# Substitutions in an antibody Fv against a staphylococcal SarA/Rot regulator

The starting design is an antibody Fv with no reliably predicted position on its target, a SarA/Rot family transcriptional regulator from Staphylococcus (possibly a single domain of it). All structures and binding effects here are computed, not measured, and may be mistaken.

Target sequence: VKKFFRDTKKKFNLNYEEIYILNHILRSESNEISSKEIAKCSEFKPYYLTKALQKLEELELVSKKRSLEDERTVIVIVTDSQKANIHKLISELEEYIKN

Starting design: VH: EVQLVESGGGLVQPGGSLRLSCAASGFTFSKYFMNWVRQAPGKGLEWVGEIQPKKRSYTTHYAESVKGRFTISRDDSKNSLYLQMNSLKTEDTAVYYCARDAFTTTGGGYYYNEVDPWGQGTTVTVSS VL: DIVMTQTPLSLSVTPGQPASISCKSSQSLLLDLGYTYLNWVLQKPGQSPQRLIYEVSNRDSGVPDRFSGSGSGTDFTLKISRVEAEDVGVYYCMQDIEHWTFGQGTKLEIK

Co-folded model of the target and the binder:
Amino acid sequence: VKKFFRDTKKKFNLNYEEIYILNHILRSESNEISSKEIAKCSEFKPYYLTKALQKLEELELVSKKRSLEDERTVIVIVTDSQKANIHKLISELEEYIKN
Amino acid sequence: EVQLVESGGGLVQPGGSLRLSCAASGFTFSKYFMNWVRQAPGKGLEWVGEIQPKKRSYTTHYAESVKGRFTISRDDSKNSLYLQMNSLKTEDTAVYYCARDAFTTTGGGYYYNEVDPWGQGTTVTVSS
Amino acid sequence: DIVMTQTPLSLSVTPGQPASISCKSSQSLLLDLGYTYLNWVLQKPGQSPQRLIYEVSNRDSGVPDRFSGSGSGTDFTLKISRVEAEDVGVYYCMQDIEHWTFGQGTKLEIK
């Protein structure tokens, strides 16, 4: 079990915050999720949320754009392909934990 | 009304220990990040450390200058914040303030719509 | 750590004249959450620090409208349109997005 988490983290370099965000994205019906919504649900302080979103963007699992309604905020964008990749990743993690 | 009252300051020799307390009232203490800030005589403000709410597992962070020597804790049932200071040095001489962070875990955001006071401070003097 | 740099470190101002304080951060304070987490704190002589302005430009309750904050990203300014005797003290910029860091402080005195 601990070796699995080490290997999963090494392969994808994902921490709790990133995994939390990915799960939030999968539970959303939209391909666009505001950073404010993620912050409200996660209760992460802004710095940690921003670092996690930056990591997910670097891994090409998500993209970001400025909100048209409030240019100070960011909208997280996922393509159908990215959402499928996220789904596979989360499913793989859940399958491993069951074993 | 929001109030923070520090206590426990005093005179202590280098290498000694001291425990500061901060009594909070007028707000839901358990929801807030809490901070300790100090000010050496004639100097500016220096952040000492933070402690996060129970939802964040009471995680703490410290300035490098105090890491390993100071420990922050809280007792949400008593609305109290604590700073345990060990291995005190003369450069730890300061007025110590407790301060509420604007960030709360409820709603996941900053809460600025009220006056956010600092305590009056408690003086720690470390001298031989 | 996010380093906050204030200029000038000292001001001596004739009553009724304007004052301006600059603050620069070592990295952007505008995060993905849509707020810029830059505050101004005033410490009057013999008193505890008190927040003056939050989120760049919002005055706390009871703060006179002669105080205004502006800026974005890494560059921020606090202005006092007409300095009064009660404005003496040390002004600090600070960020509260991570563990807090403060500028060095700017001491405002009356000529």
């Amino acid at each position: 079990v601990k070796k699995f988490f080490r290997d999963t983290k090494k392969k994808f370099n994902l921490n709790y915050e990133e995994i939390y965000i990915l799960n939030h994205i999968l539970r959303s019906e939209s391909n666009e999720i505001s950073s404010k919504e993620i912050a409200k649900c996660s209760e992460f302080k802004p710095y940690y949320l921003t670092k996690a979103l930056q990591k997910l963007e670097e891994l090409e699992l998500v993209s970001k754009k400025r909100s048209l309604e409030d240019e100070r905020t960011v909208i997280v964008i996922v393509t159908d392909s990215q959402k499928a990749n996220i789904h596979k990743l989360i499913s793989e993690l859940e399958e491993y934990i069951k074993n | 009304e929001v109030q923070l009252v520090e206590s426990g300051g005093g005179l202590v020799q280098p290498g000694g220990s001291l425990r500061l307390s901060c009594a909070a009232s007028g707000f839901t203490f358990s929801k807030y990040f809490m901070n300790w800030v100090r000010q050496a005589p004639g100097k500016g403000l220096e952040w000492v450390g933070e402690i996060q709410p129970k939802k964040r597992s009471y995680t703490t962070h410290y300035a490098e200058s105090v890491k390993g020597r100071f420990t922050i804790s809280r007792d949400d049932s008593k609305n109290s914040l604590y700073l345990q200071m060990n291995s005190l040095k003369t450069e730890d001489t300061a007025v110590y303030y407790c301060a509420r962070d604007a960030f709360t875990t409820t709603g996941g955001g900053y809460y600025y719509n009220e006056v956010d006071p600092w305590g009056q401070g408690t003086t720690v003097t470390v001298s031989s | 750590d996010i380093v906050m740099t204030q200029t000038p470190l000292s001001l001596s101002v004739t009553p009724g004249q304007p004052a301006s304080i600059s603050c620069k951060s070592s990295q952007s304070l505008l995060l993905d959450l849509g707020y810029t987490y830059l505050n101004w704190v005033l410490q009057k002589p013999g008193q505890s620090p008190q927040r003056l302005i939050y989120e760049v430009s919002n005055r706390d309750s009871g703060v006179p409208d002669r105080f205004s904050g502006s800026g974005s990203g890494t560059d921020f300014t606090l202005k006092i349109s007409r300095v009064e005797a009660e404005d003496v003290g040390v002004y600090y910029c600070m960020q509260d997005i991570e563990h807090w860091t403060f500028g060095q402080g700017t001491k405002l005195e009356i000529k």

The prefixes H: and L: mark the binder's heavy and light chains, each numbered sequentially, and unprefixed residues belong to the target. Each step modifies the parent, the best design so far, and is compared with it.

## Step 1: H:Tyr110→Ile

What happens when an aromatic ring in CDR-H3 becomes a branched aliphatic side chain?

Prediction: The variant scores about level with the parent and is set aside. Neither has a dependable placement, so there are no contacts to interpret.

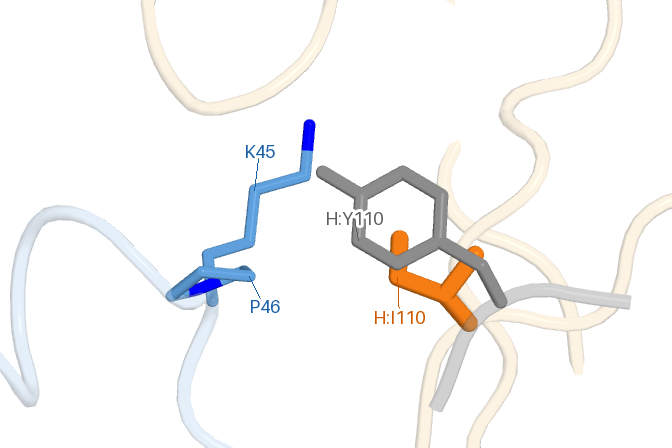
H:Tyr110→Ile, with the old side chain gray, the new one orange, and target Lys45 and Pro46 blue. Here and below, any dashes link polar atoms that lie close in one sampled model; the discussion ignores those that don't recur across predictions.

## Step 2: H:Gly107→Tyr

Does replacing a flexible CDR-H3 glycine with bulky tyrosine make a difference?

Prediction: Predicted affinity hardly moves, and the parent stays. The Fv still lacks a well-defined position on the target.

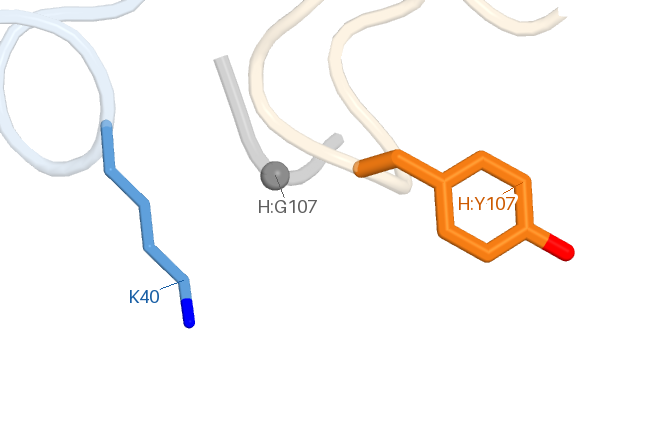
H:Gly107→Tyr, shown with target Lys40.

## Step 3: H:Gly107→Ser + L:Leu33→Asp

What about serine at that position, together with an acid replacing a CDR-L1 leucine?

Prediction: The modelled interaction gets stronger, and both substitutions carry forward. The Fv now has a credible placement, with L:Asp33 against Pro46 in a target helix and H:Ser107 grazing Lys40. Neither substitution can be credited separately.

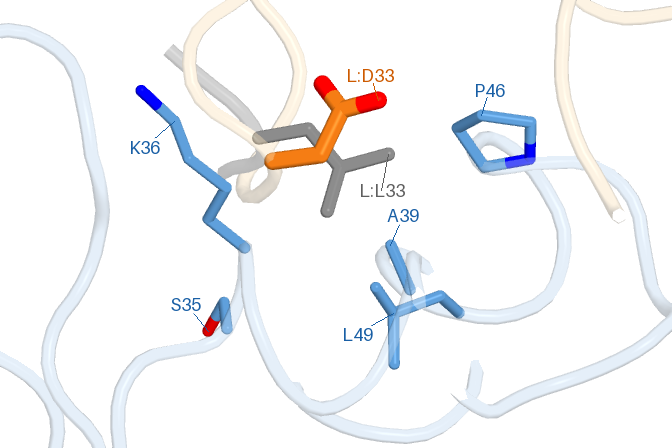
L:Leu33→Asp with target Ser35, Lys36, Ala39, Pro46 and Leu49.

## Step 4: H:Tyr110→Val + L:Asp32→Gln

How does a smaller CDR-H3 residue fare alongside a neutral amide in CDR-L1?

Prediction: Predicted affinity falls sharply, and the pair is discarded. In the parent, H:Tyr110 rests on Pro46. L:Asp32 forms a salt bridge with Lys64, nestles against Thr50, Leu53 and Val74, and makes backbone-mediated hydrogen bonds with Thr50 and Val74. The variant cannot be placed reliably, plausibly because this network is disrupted, though losing the ring may contribute.

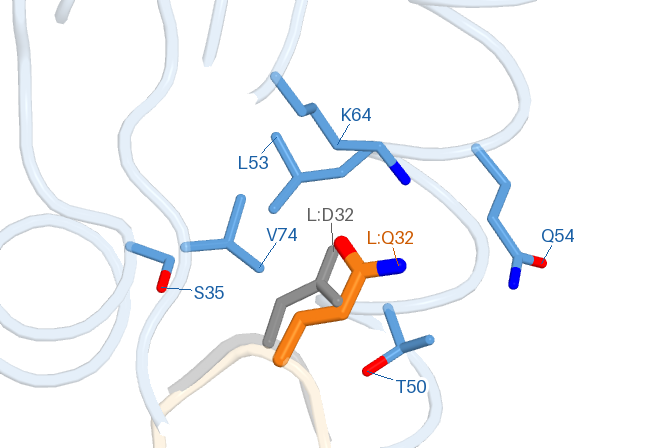
L:Asp32→Gln with target residues including Thr50, Leu53, Lys64 and Val74.

## Step 5: L:Gly34→Arg

What does a long, positive side chain do in place of this CDR-L1 glycine?

Prediction: The design scores much like the parent, so glycine stays. Where glycine only brushes Arg72 and Thr73, arginine pairs with Glu71, contacts Arg66 and Arg72, and makes a backbone hydrogen bond with Arg72. These gains may be offset by repulsion from Arg66 and by L:Asp32 losing its hydrogen bonds with Thr50 and Val74.

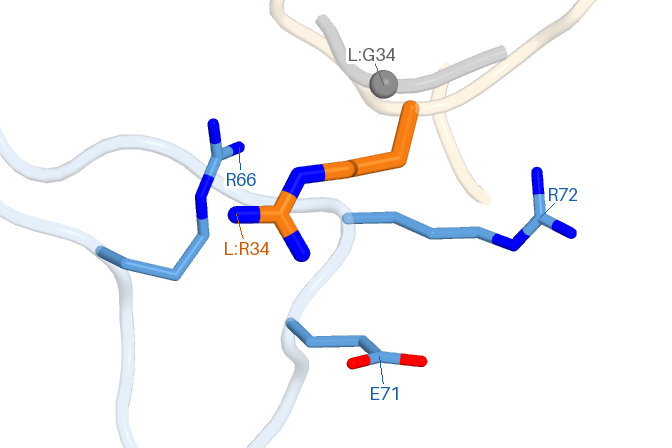
L:Gly34→Arg with target Arg66, Glu71 and Arg72, the old binder overlaid on the new pose.

## Step 6: H:Lys55→Ser + L:Asp32→Glu

What if CDR-H2 gives up a positive charge while the CDR-L1 acid grows by one carbon?

Prediction: The pair is predicted to weaken binding greatly and is dropped. The parent's H:Lys55 forms a salt bridge with Glu43, which serine cannot do. Glutamate keeps the charge of L:Asp32 but may be too long for its niche beside Lys64. With the variant's placement uncertain, either or both could be responsible.

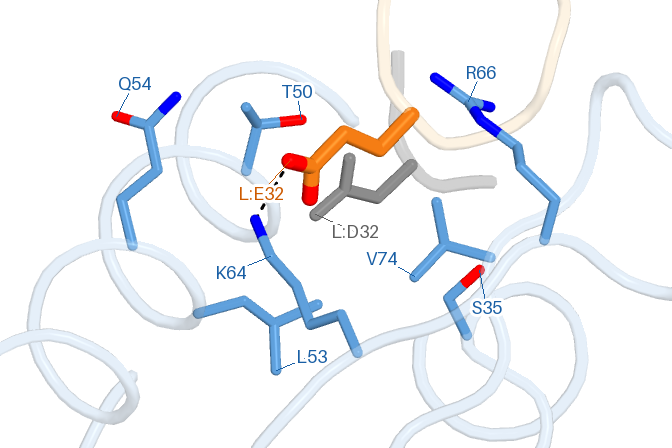
L:Asp32→Glu with target residues including Thr50, Lys64, Arg66 and Val74.

## Step 7: H:Asp101→Val + L:Glu98→Tyr

How does the design respond when acids in CDR-H3 and CDR-L3 become uncharged?

Prediction: It is inferior by the score, and the parent stands. H:Asp101 pairs with Lys45 in a target loop, whereas valine makes no lasting contact. L:Tyr98 lies against Tyr47 and Tyr48 but lacks glutamate's hydrogen bond to Tyr47. The lost salt bridge is a plausible cause, though it is not tested alone.

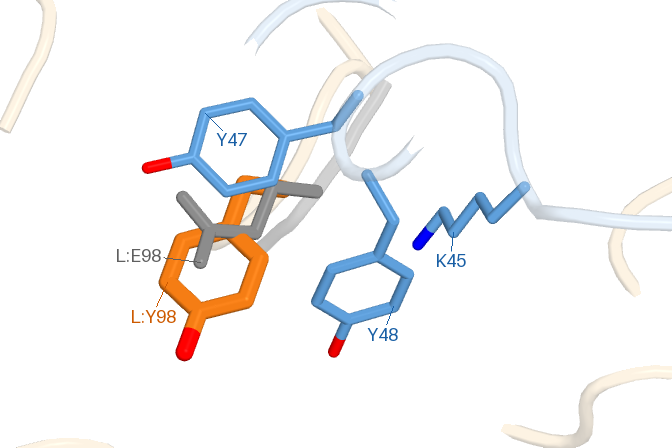
L:Glu98→Tyr with target Lys45, Tyr47 and Tyr48.

## Step 8: L:Asp33→Ile + L:Ile97→Met

What comes of a hydrophobic residue in CDR-L1 and a more flexible one in CDR-L3?

Prediction: The modelled interaction gets weaker, so neither is kept. L:Ile33 reaches Ser35 and Ala39 as well as Pro46, and L:Met97 settles on Tyr47, which its predecessor only skims. However, L:Asp32 loses its Thr50 hydrogen bond and Leu53 contact, suggesting that the added packing disturbs a more valuable arrangement.

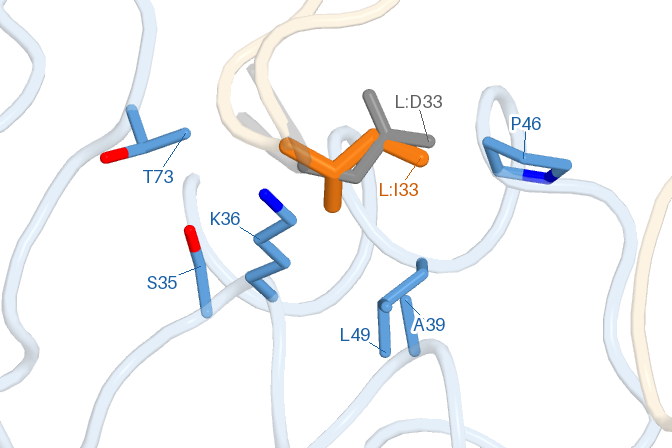
L:Asp33→Ile with target residues including Ser35, Ala39 and Pro46.

## Step 9: L:Glu98→Phe

Does it matter if only the CDR-L3 glutamate changes, this time to a nonpolar ring?

Prediction: Predicted affinity is essentially unchanged, and the parent remains. Phenylalanine still contacts Tyr47 but cannot replace glutamate's hydrogen bond, which therefore looks dispensable.

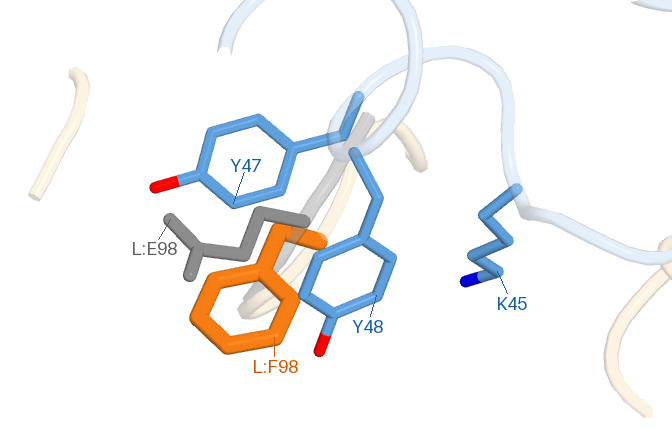
L:Glu98→Phe with target Lys45, Tyr47 and Tyr48.

## Step 10: L:Leu31→Tyr

How does tyrosine compare with leucine at this CDR-L1 position?

Prediction: Tyrosine scores below the parent, and leucine stays. Both contact Pro46, Tyr47 and Thr50, but in the variant H:Phe103 leaves Pro46 and L:Glu98 loses its hydrogen bond to Tyr47. The larger ring may fit this helix surface less comfortably.

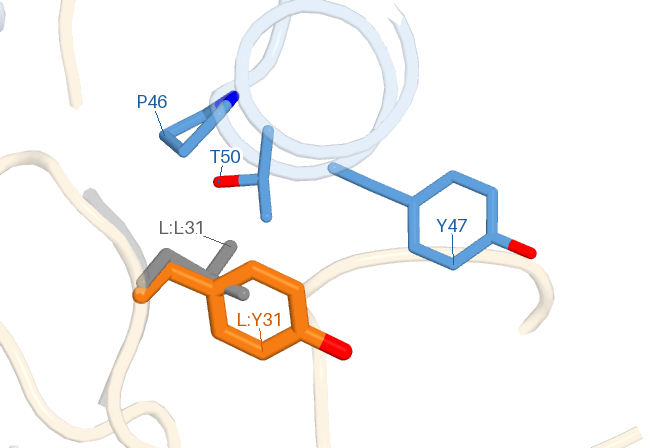
L:Leu31→Tyr with target Pro46, Tyr47 and Thr50.

## Step 11: L:Glu98→Lys

What follows from reversing the charge of the CDR-L3 glutamate?

Prediction: Predicted affinity rises, and lysine joins the parent. It keeps the Tyr47 contact without the hydrogen bond, while H:Tyr110 gains contact with Lys45. Phenylalanine produces those same changes without a benefit, so the contacts do not readily explain lysine's advantage.

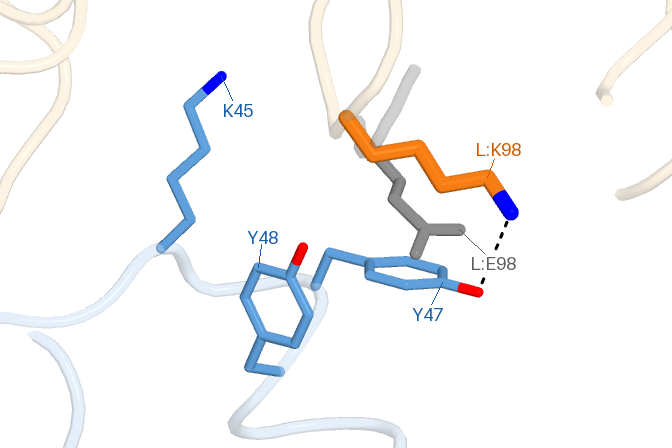
L:Glu98→Lys with target Lys45, Tyr47 and Tyr48.

## Step 12: H:Arg56→Lys + L:Tyr35→Trp

What is the effect of two conservative swaps, one basic in CDR-H2 and one aromatic in CDR-L1?

Prediction: Together they are predicted to weaken binding and are not adopted. H:Lys56 trades arginine's salt bridge with Glu17 for contact with Glu43 and a hydrogen bond to the Ser42 backbone. L:Trp35 loses tyrosine's hold on Lys36. Either loss could matter, since similar chemistry need not preserve fit.

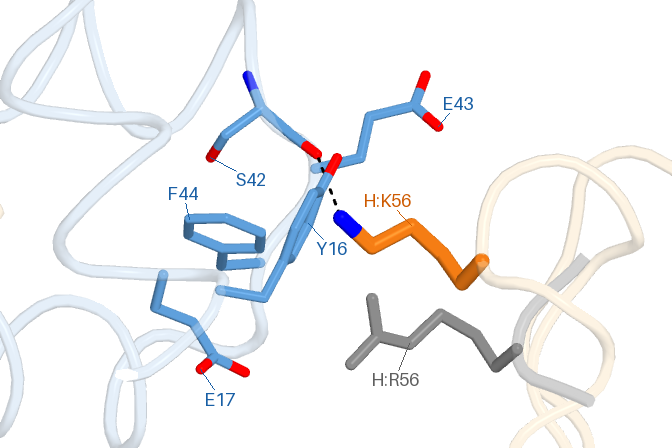
H:Arg56→Lys with target Tyr16, Glu17, Ser42, Glu43 and Phe44.

## Step 13: H:Ser107→Thr + L:Asp33→Leu

What if the CDR-H3 serine gains a methyl group and CDR-L1 regains its original leucine?

Prediction: The variant scores far below the parent and is rejected. Threonine, like serine, only grazes Lys40. Leucine touches Ser35, Ala39 and Leu49 in addition to Pro46, while contacts elsewhere rearrange. As in step 8, extra hydrophobic packing here accompanies a poorer result, hinting at a preference for aspartate without isolating it.

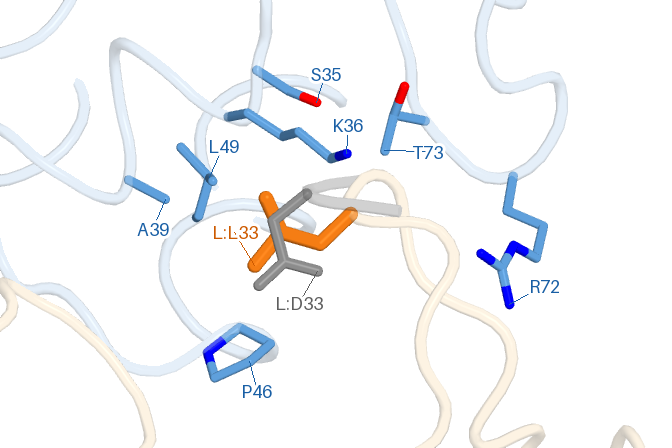
L:Asp33→Leu with target residues including Ser35, Ala39, Pro46 and Leu49.

## Step 14: L:Gln27→Trp

What does a large indole ring do in place of this CDR-L1 glutamine?

Prediction: The modelled interaction is about as strong as before, so the parent is retained. Glutamine has no persistent target contact, while tryptophan lies across Tyr47, Thr50 and Lys51. Why this added packing brings no clear benefit is not apparent.

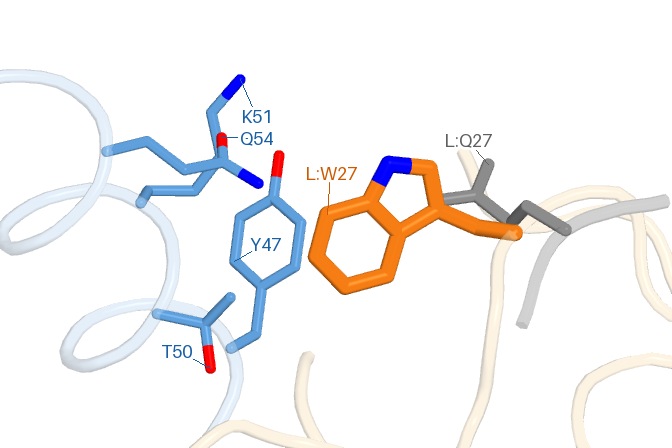
L:Gln27→Trp with target Tyr47, Thr50, Lys51 and Gln54.

## Step 15: H:Arg56→Ala + L:Asp33→Asn

How does removing one charge each from CDR-H2 and CDR-L1 play out?

Prediction: The result is markedly inferior by the score and goes no further. Alanine exchanges the Glu17 salt bridge for a backbone hydrogen bond with Glu43, and asparagine merely brushes Pro46, Arg66 and Arg72. The Fv shifts, and L:Asp32 loses its Leu53 contact and its hydrogen bonds with Thr50 and Val74, which may explain part of the decline.

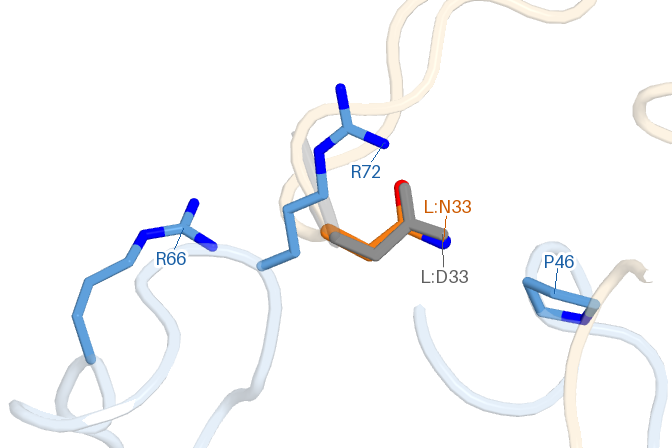
L:Asp33→Asn with target Pro46, Arg66 and Arg72, the old binder overlaid on the new pose.

## Step 16: L:Gln27→Trp + L:Ile97→Ala

What happens when the CDR-L1 tryptophan is paired with a smaller residue in CDR-L3?

Prediction: The pair is predicted to strengthen binding, and both are kept. Unlike glutamine, L:Trp27 covers Tyr47, Thr50, Lys51 and Gln54. L:Ala97 replaces isoleucine's packing against Tyr47 with a hydrogen bond between their backbones, and framework residue L:Ile2 also reaches Tyr47, although H:Arg56 loses Glu17. Since tryptophan alone is neutral, alanine appears to matter, by itself or by making room for its neighbours.

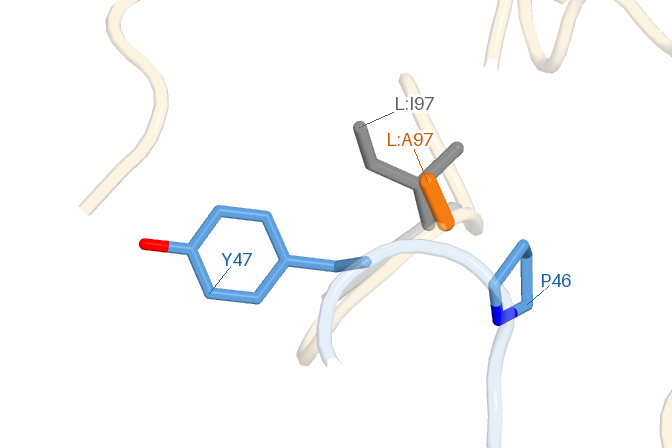
L:Ile97→Ala with target Pro46 and Tyr47.

## The final design

The best design comes from step 16 and carries H:Gly107→Ser + L:Gln27→Trp + L:Leu33→Asp + L:Ile97→Ala + L:Glu98→Lys. It scores far above the start, although its interface is predicted with only moderate confidence.

Final sequence: VH: EVQLVESGGGLVQPGGSLRLSCAASGFTFSKYFMNWVRQAPGKGLEWVGEIQPKKRSYTTHYAESVKGRFTISRDDSKNSLYLQMNSLKTEDTAVYYCARDAFTTTSGGYYYNEVDPWGQGTTVTVSS VL: DIVMTQTPLSLSVTPGQPASISCKSSWSLLLDDGYTYLNWVLQKPGQSPQRLIYEVSNRDSGVPDRFSGSGSGTDFTLKISRVEAEDVGVYYCMQDAKHWTFGQGTKLEIK

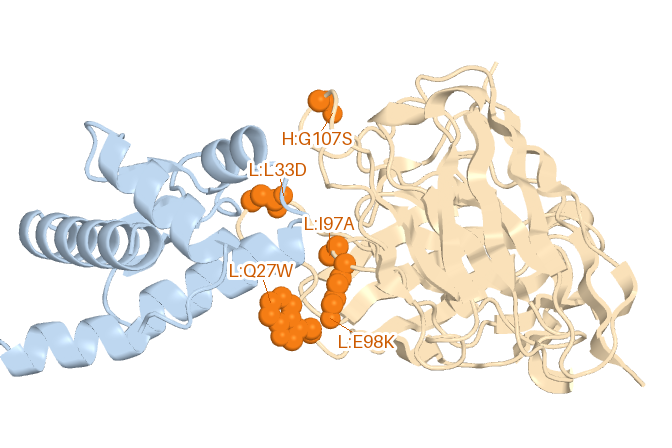
The final complex, with the target pale blue, the binder pale orange, and side chains that differ from the start as orange spheres.

## What this target wants from a binder

The predictions favor hydrophobic and aromatic cover along the target's loop and helix from Glu43 to Gln54. H:Phe33 and H:Phe103 lie against the loop, while H:Tyr110, L:Trp27, L:Leu31 and L:Tyr37 meet the helix. Beside Tyr47, they favor a small L:Ala97 in company with L:Trp27, and L:Lys98, which in the final model contacts Tyr47 and Tyr48 and makes a backbone hydrogen bond with Lys45.

Complementary charges surround this patch: a short acid at L:Asp32 for Lys64, an acid at H:Asp101 for Lys45, and a base at H:Lys55 for Glu43. Every variant that replaces one of these, or L:Asp33, scores below its parent, though each also carries a second substitution.

The predictions argue against tyrosine in place of L:Leu31 and, less directly, against hydrophobic replacements for L:Asp33 or giving up the contact between L:Tyr35 and Lys36. They also give no reward for extra contacts that come at the expense of the network around L:Asp32.